User: The target is a phage endonuclease, or possibly one domain of it: MISLRLPWPPKELSPNFRGHWAPISRAKKSYRTAARLTAMKALRHAESFDRFGGVRITYEFCPPTSRAYDRDNLAARMKAATDGISDALGMNDRGFHFAPVAISSKEKGGLVRVTIESLKEGV

The starting minibinder is: QEEHEERAEIRERIVEALAQELMSLYLELDRAGKSKKKPDDEEVEKIEEIVEELFDKLIELVIEEQ

Here is the predicted structure of the unmutated complex.
Amino acid sequence: MISLRLPWPPKELSPNFRGHWAPISRAKKSYRTAARLTAMKALRHAESFDRFGGVRITYEFCPPTSRAYDRDNLAARMKAATDGISDALGMNDRGFHFAPVAISSKEKGGLVRVTIESLKEGV
Amino acid sequence: QEEHEERAEIRERIVEALAQELMSLYLELDRAGKSKKKPDDEEVEKIEEIVEELFDKLIELVIEEQ
């Protein structure tokens, strides 16, 4: 099992965001890179991480405000992070199994906790 | 603007180059740590802490672009 902490996904990654495509593209690339580097670091500390049977990914959102958040919207905001994790693990996202999105207590600036678990045969 | 996009592309190339170098250093440190049985390998541990700190700063740099 490996654990990551990512910043709150930028507003440009929201499916509801309406704006110029260039800032959206930059935000996607930046968040994807942040997720990739963070996952690579976590793999360094995991002595062995077997991922041939696929992985389960859990996103736990610690939102920046107390407003109500749409779970489907939050999941969609993480597409770039999922791509970055795919890059770091060197595996196609067909091997990704997503747990239900969790929403936790408010954090200043927001935070996303990511848990990646190996799906092993007989576990 | 085009200047921002060009600088972002250069930054991305530098970030990738540094990430590759730091991962290579991680692998070298893993080999050194695993092949050693000596109790006074403090120098390798100190170097490992520096590499980790550099990786953390690289991640912070990427995040602060937002």

Reply: All structures and binding effects here are predicted by computation, not measured in a laboratory.

User: The first step is E48→L + I63→Q. Binder E48 forms a salt bridge with target R44, and binder I63 rests against target P7. What happens?

Reply: Predicted binding is reduced, so the starting design remains the baseline. The variant cannot be placed reliably on the target. Losing a charge pair or a nonpolar contact may matter in this setting, but the two effects cannot be separated.

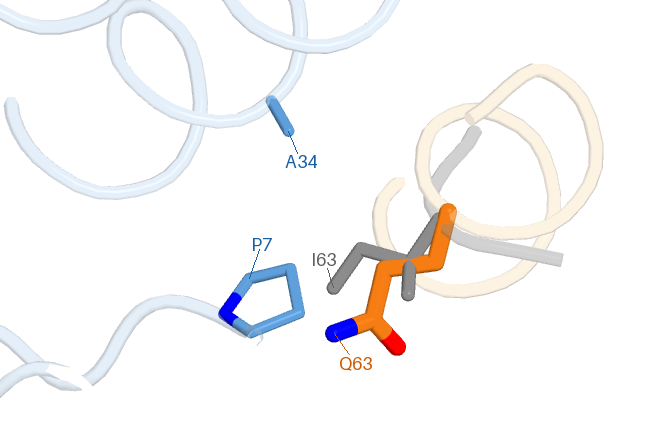
I63→Q overlaid on the baseline pose near target P7 and A34, with the old side chain gray, the new one orange and target residues blue. These views use one predicted model apiece and draw its polar contacts as dashes; the description keeps to bonds found in a majority of the models.

User: What about E16→N + I59→V? Binder E16 pairs with target R36, and I59 lies against target L37.

Reply: This is expected to hurt, and the baseline stays. No dependable binding arrangement emerges. Asparagine lacks the charge for a salt bridge and valine offers less surface than isoleucine, so either could contribute.

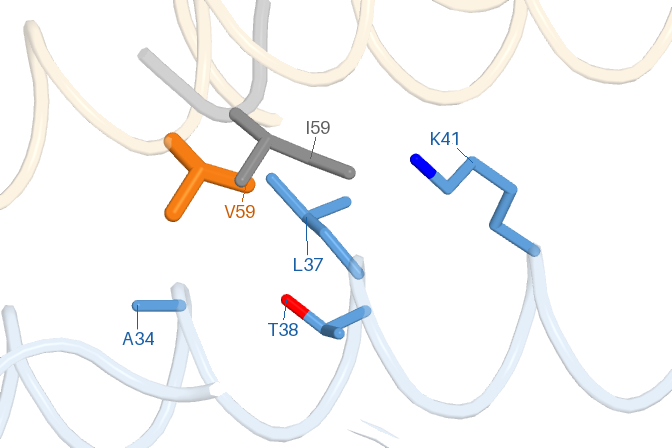
I59→V with target A34, L37, T38 and K41.

User: Next is V15→A + E48→L + I63→Q. Binder V15 grazes target T33 and L37, while E48 and I63 meet target R44 and P7.

Reply: Predicted affinity falls, and nothing is kept. The placement is again uncertain. The other two replacements already fare poorly on this baseline, so little can be said about the alanine itself.

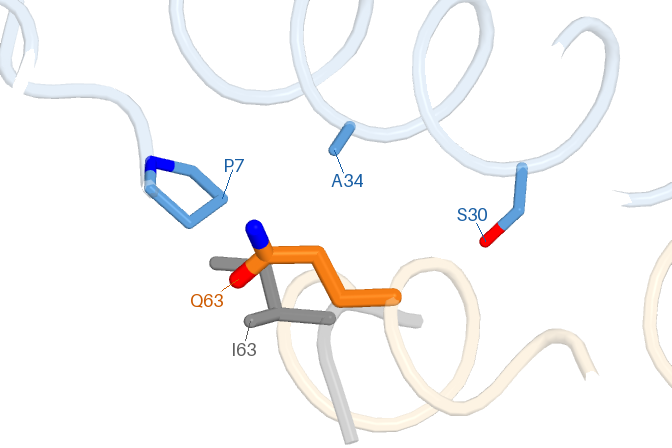
I63→Q overlaid on the baseline pose near target P7, S30 and A34.

User: And V15→A + L61→I? Binder V15 has that light touch on target T33 and L37, and L61 has no lasting contact with the target.

Reply: The pair is predicted to be damaging and is dropped. The complex is poorly defined, and the old contacts explain little. A smaller side chain and a β-branched one might disturb how the binder's own helices fit together.

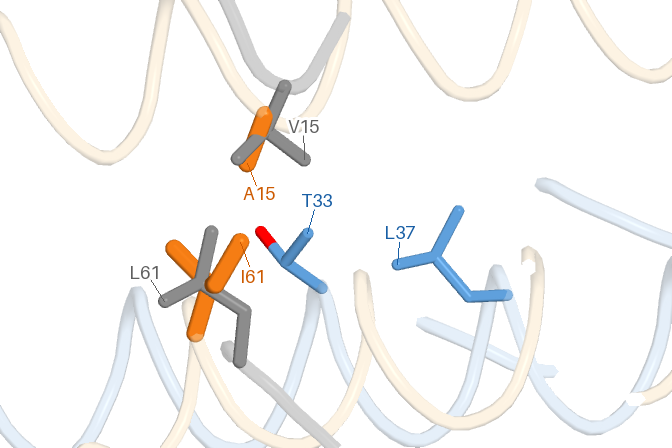
V15→A and L61→I with target T33 and L37.

User: How does E16→N + E48→L do? These binder glutamates form salt bridges with target R36 and R44, respectively.

Reply: Predicted binding is reduced, leaving the baseline as it is. There is no trustworthy pose to inspect, but the starting design plausibly relies on acidic partners for this basic target helix.

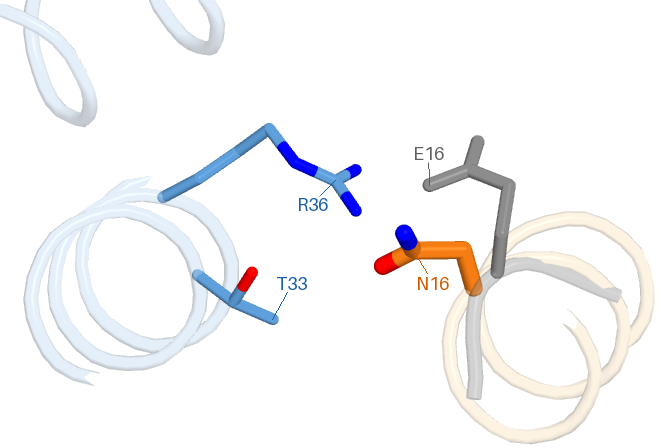
E16→N overlaid on the baseline pose near target T33 and R36.

User: Now take E12→Q + G33→F + E49→R. Binder E12 just brushes target K29, and neither G33 nor E49 consistently reaches the target.

Reply: This step is predicted to be advantageous and becomes the baseline. Binder Q12 lies along target R26 and hydrogen-bonds to its backbone and to target S30. Binder F33 and R49 make no persistent contact. Binder E16 trades its bridge to target R36 for contact with K29 and T33, and binder M23 reaches target L37. Glutamine can donate hydrogen bonds, unlike glutamate, which may explain the gain, though no replacement is isolated.

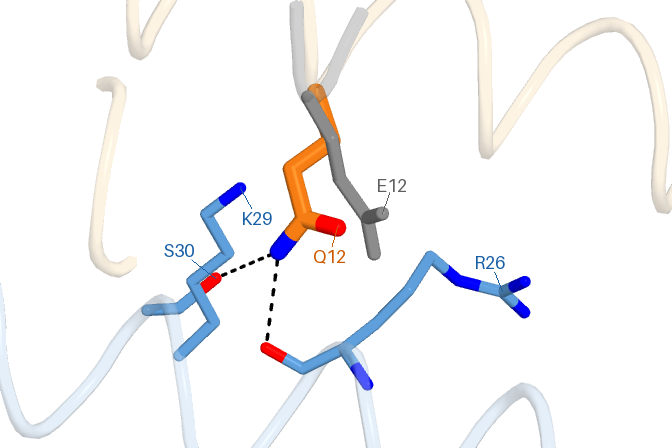
E12→Q with target R26, K29 and S30, the old binder overlaid on the new pose.

User: What follows from E5→K + E52→L? Binder E5 pairs with target R26, while E52 rests on target K41 and hydrogen-bonds to H45.

Reply: Predicted affinity falls sharply, so the baseline holds. The binder finds no convincing position. Lysine would bring a positive charge toward an arginine, and leucine cannot hydrogen-bond to the histidine, so both are plausible causes.

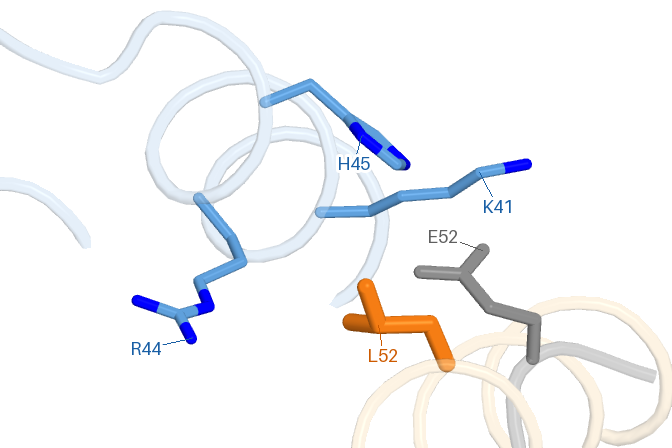
E52→L with target K41, R44 and H45.

User: Consider Q20→E + V62→L. Binder Q20 skims target R36, and V62 sits against target S30 and A34.

Reply: Predicted binding is greatly improved, and both replacements enter the baseline. Binder E20 forms a salt bridge with target R36 and leans on L37, while binder L62 covers target T33 as well as S30 and A34. Binder E16 now bridges to target K29, L27 meets target R44, and M23 shifts from target R36 and M40 toward K41. Giving R36 an acidic partner again and extending the nonpolar cover may both contribute.

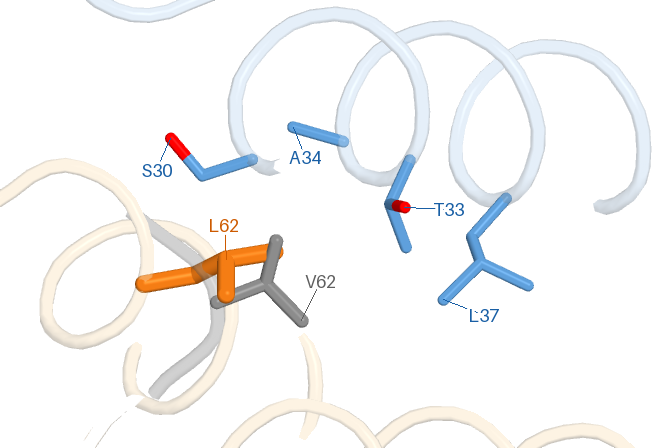
V62→L with target S30, T33, A34 and L37.

User: What about E16→L + D30→L? Binder E16 bridges to target K29, and D30 both touches and bridges to target R44.

Reply: The step is predicted to be tolerated, with no clear gain, so it is not kept. Binder L16 lies against target K29 and T33, and L30 against target R44. Binder Q12 picks up a hydrogen bond to target S30, while L62 and I63 lose target A34. Lysine and arginine have long carbon stems, and contact with those may offset the lost salt bridges.

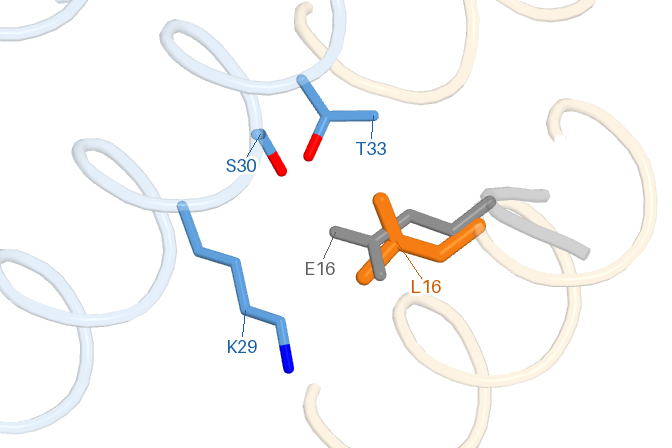
E16→L with target K29, S30 and T33.

User: Next comes A19→E + L62→V. Binder A19 lightly touches target L37, and L62 spans target S30, T33 and A34.

Reply: This is expected to hurt badly and is set aside. No reliable pose results. Glutamate would put a bulkier, charged group beside nonpolar L37, while valine shortens the reach at position 62, and their shares are unknown.

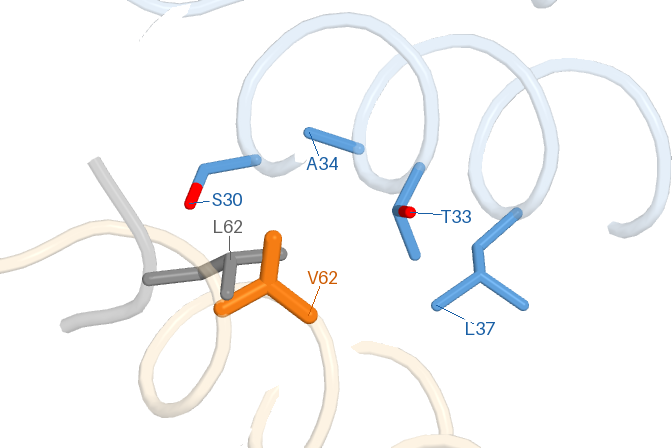
L62→V with target S30, T33, A34 and L37.

User: And E16→D + L62→R? Binder E16 pairs with target K29, and L62 covers that same target patch of S30, T33 and A34.

Reply: Predicted binding is about unchanged, and the baseline stays. However, the binder adopts a different pose. Its D16 makes no lasting contact, while its R62 lies against target P64 and G109 and hydrogen-bonds to the backbone of G110. The result therefore does not show that arginine suits the original patch.

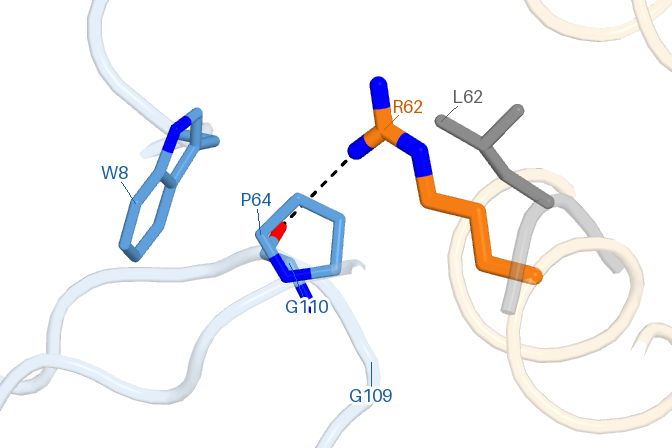
L62→R with target W8, P64, G109 and G110, the old binder overlaid on the new pose.

User: How about A19→E + E20→D + L27→K? Binder A19 grazes target L37, E20 bridges to target R36 and touches L37, and L27 rests on target R44.

Reply: The combination is predicted to be very damaging and is discarded. Its placement is unresolved. Glutamate may crowd L37, the shorter aspartate may struggle to reach R36, and lysine may repel R44.

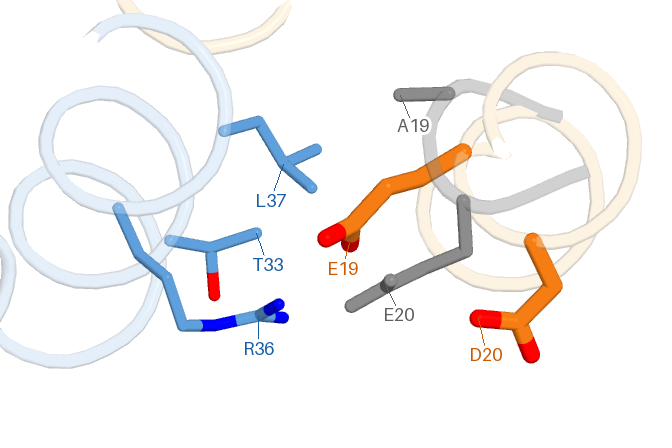
E20→D and A19→E overlaid on the baseline pose near target T33, R36 and L37.

User: What does E5→I + A19→F do? Binder E5 has its salt bridge to target R26, and A19 its slight contact with target L37.

Reply: Predicted affinity falls steeply, so neither is kept. Binder I5 only brushes target A22, and F19 presses against target L37. Binder Q12 leaves target R26 for K29, and E16 loses its bridge to K29, although binder M23 and Y26 gain target R44 and H45. The hold on R26 seems to loosen, whether through the lost charge or because the bulky ring displaces the helix.

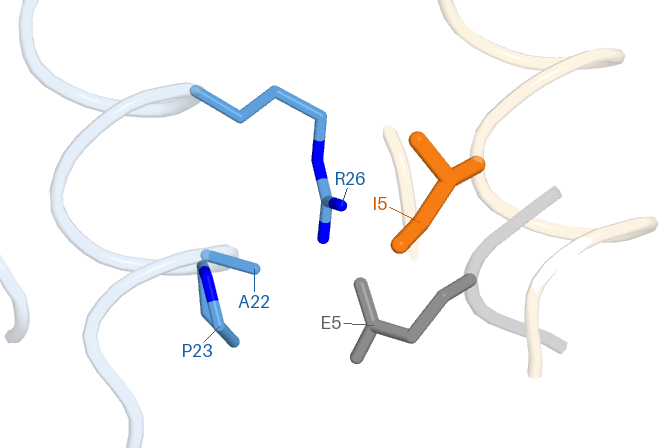
E5→I with target A22, P23 and R26.

User: What about E48→L + I63→Q on the present baseline? Binder E48 now has no stable target contact, and I63 touches target P7, P10, S30, Y31 and A34.

Reply: Here the pair is predicted to be advantageous, and it joins the baseline. Binder L48 lies against target R44, while Q63 retains only target P7. Binder M23 returns to target R36 and M40, both M23 and Y26 leave target K41, and E16 touches target K29 without a salt bridge. Unlike in the first step, E48 has no bridge to lose, which may explain the reversal. The contacts suggest no benefit from glutamine itself.

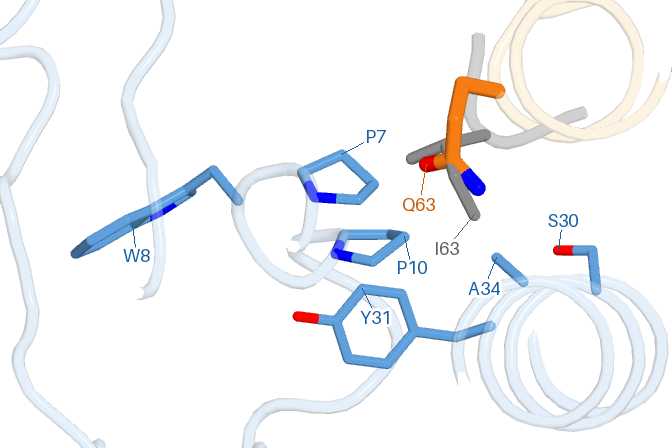
I63→Q with target P7, W8, P10, S30, Y31 and A34.

User: Next is E9→V + E16→N. Binder E9 lies along target R26 and bridges to it, while E16 touches target K29 and T33 and hydrogen-bonds to T33.

Reply: Predicted binding is reduced, and the baseline is retained. Binder V9 hardly reaches target R26. Binder N16 keeps the K29 contact and the T33 hydrogen bond, and Q12 gains a hydrogen bond to target S30. The lost pairing with R26 is the likelier cause, though asparagine may contribute.

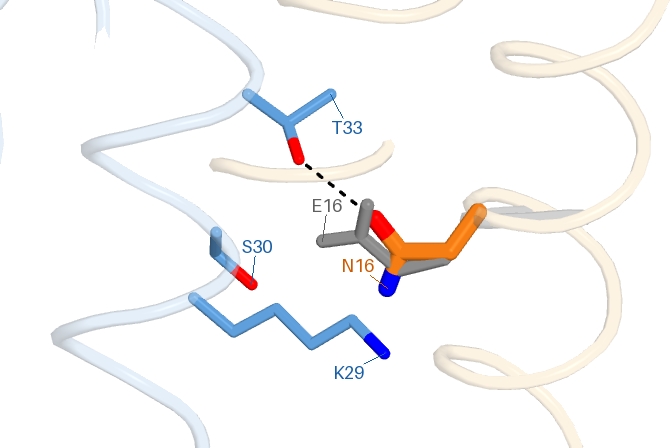
E16→N with target K29, S30 and T33.

User: And E16→R + E52→L? Binder E16 meets target K29 and T33. Binder E52 touches target K41 and H45, bridges to R44 and hydrogen-bonds to H45.

Reply: This is expected to hurt severely and is not adopted. The predictions settle on no clear pose. Arginine would face a like charge at K29, and leucine cannot supply the polar interactions of E52. Both steps containing E52→L fare very poorly, though each also reverses a charge elsewhere.

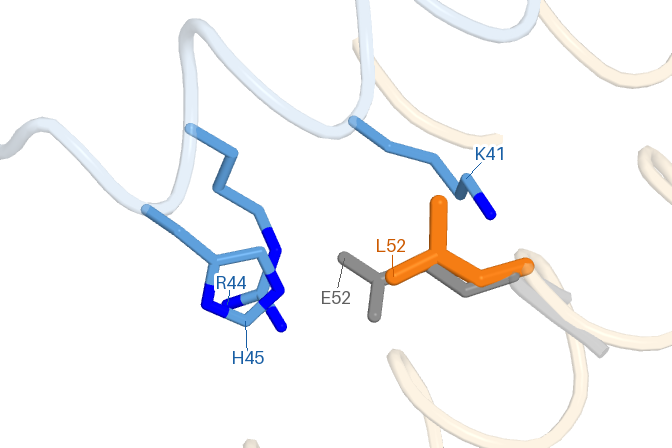
E52→L overlaid on the baseline pose near target K41, R44 and H45.

User: Consider E16→N + Y26→F + F55→M. Binder E16 meets target K29 and T33, Y26 rests on target M40 and R44 and hydrogen-bonds to R44, and F55 covers target L37 and K41.

Reply: Predicted affinity falls a long way, so the baseline stands. Binder N16 still touches K29 and bonds to T33, and F26 and M55 keep the old neighbors, but the hydrogen bond to R44 is gone. Binder Q12 gains target S30, and L62 gains target A34. The missing hydroxyl or the lost ring at position 55 may matter, but these modest contact changes do not fully explain the drop.

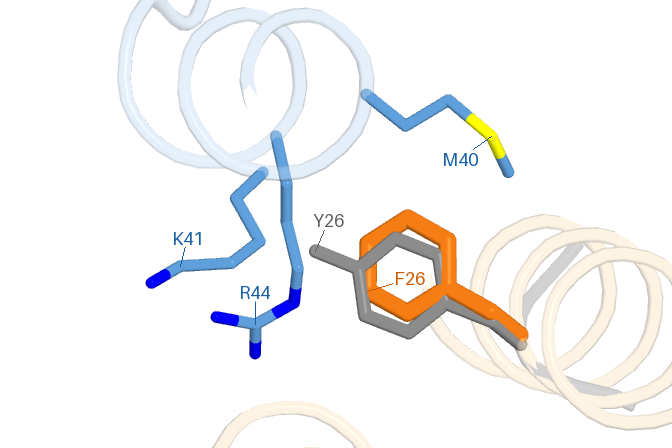
Y26→F with target M40, K41 and R44.

User: What about I10→R + Y26→F? Binder I10 has no regular target contact, while Y26 touches target M40 and hydrogen-bonds to R44.

Reply: The step is predicted to be highly damaging and is dropped. No firm placement emerges. The shared Y26→F again casts suspicion on losing the hydroxyl, although arginine at position 10 might disturb the binder's fold or add unwelcome positive charge.

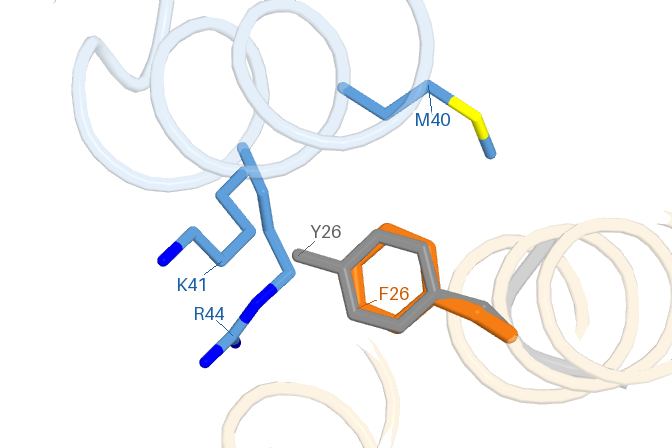
Y26→F overlaid on the baseline pose near target M40, K41 and R44.

User: Which design is best overall?

Reply: It carries E12→Q + Q20→E + G33→F + E48→L + E49→R + V62→L + I63→Q. Its predicted binding is greatly improved over the start, and its interface is modelled with confidence.

Its sequence is: QEEHEERAEIRQRIVEALAEELMSLYLELDRAFKSKKKPDDEEVEKILRIVEELFDKLIELLQEEQ

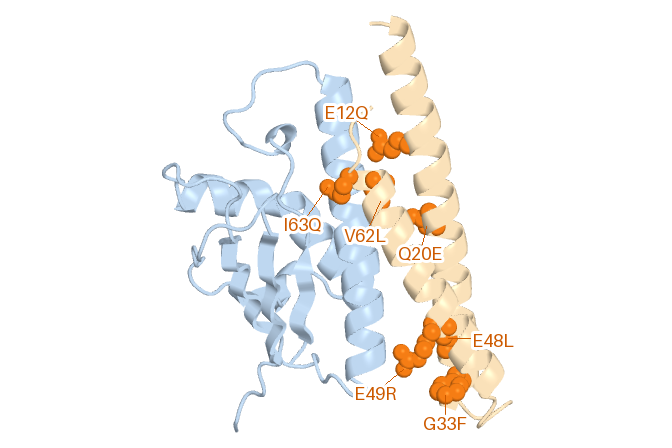
The whole final complex, with the target pale blue, the binder pale orange and side chains that differ from the start as orange spheres.

User: What does this target want from a binder?

Reply: The predictions favor glutamates facing its basic residues: binder E5 and E9 at target R26, E20 at R36, and E52 at R44 and H45. Binder E45 and D56 add bridges to target R44 and K41, though neither is varied. Hydrogen-bonding side chains appear to suit binder positions 12, with glutamine at the target R26 backbone, and 26, with tyrosine at target R44.

Nonpolar binder residues M23, L27, F55, I59 and L62 cover the target surface from S30 to K41, and L48 lies along target R44 once other acids supply the charge pairing. Position 19 seems best left small, while positions 16 and 30 accept leucine together.

The predictions argue against bulk or charge at binder position 19, removing the acids at 5, 9 and 52, losing the Y26 hydroxyl, and adding positive charge opposite target R26, K29 or R44, although binder R49 does sit near R44 in the best design. These preferences are all inferred from combined replacements, and the same replacements can be expected to hurt on one baseline and help on another.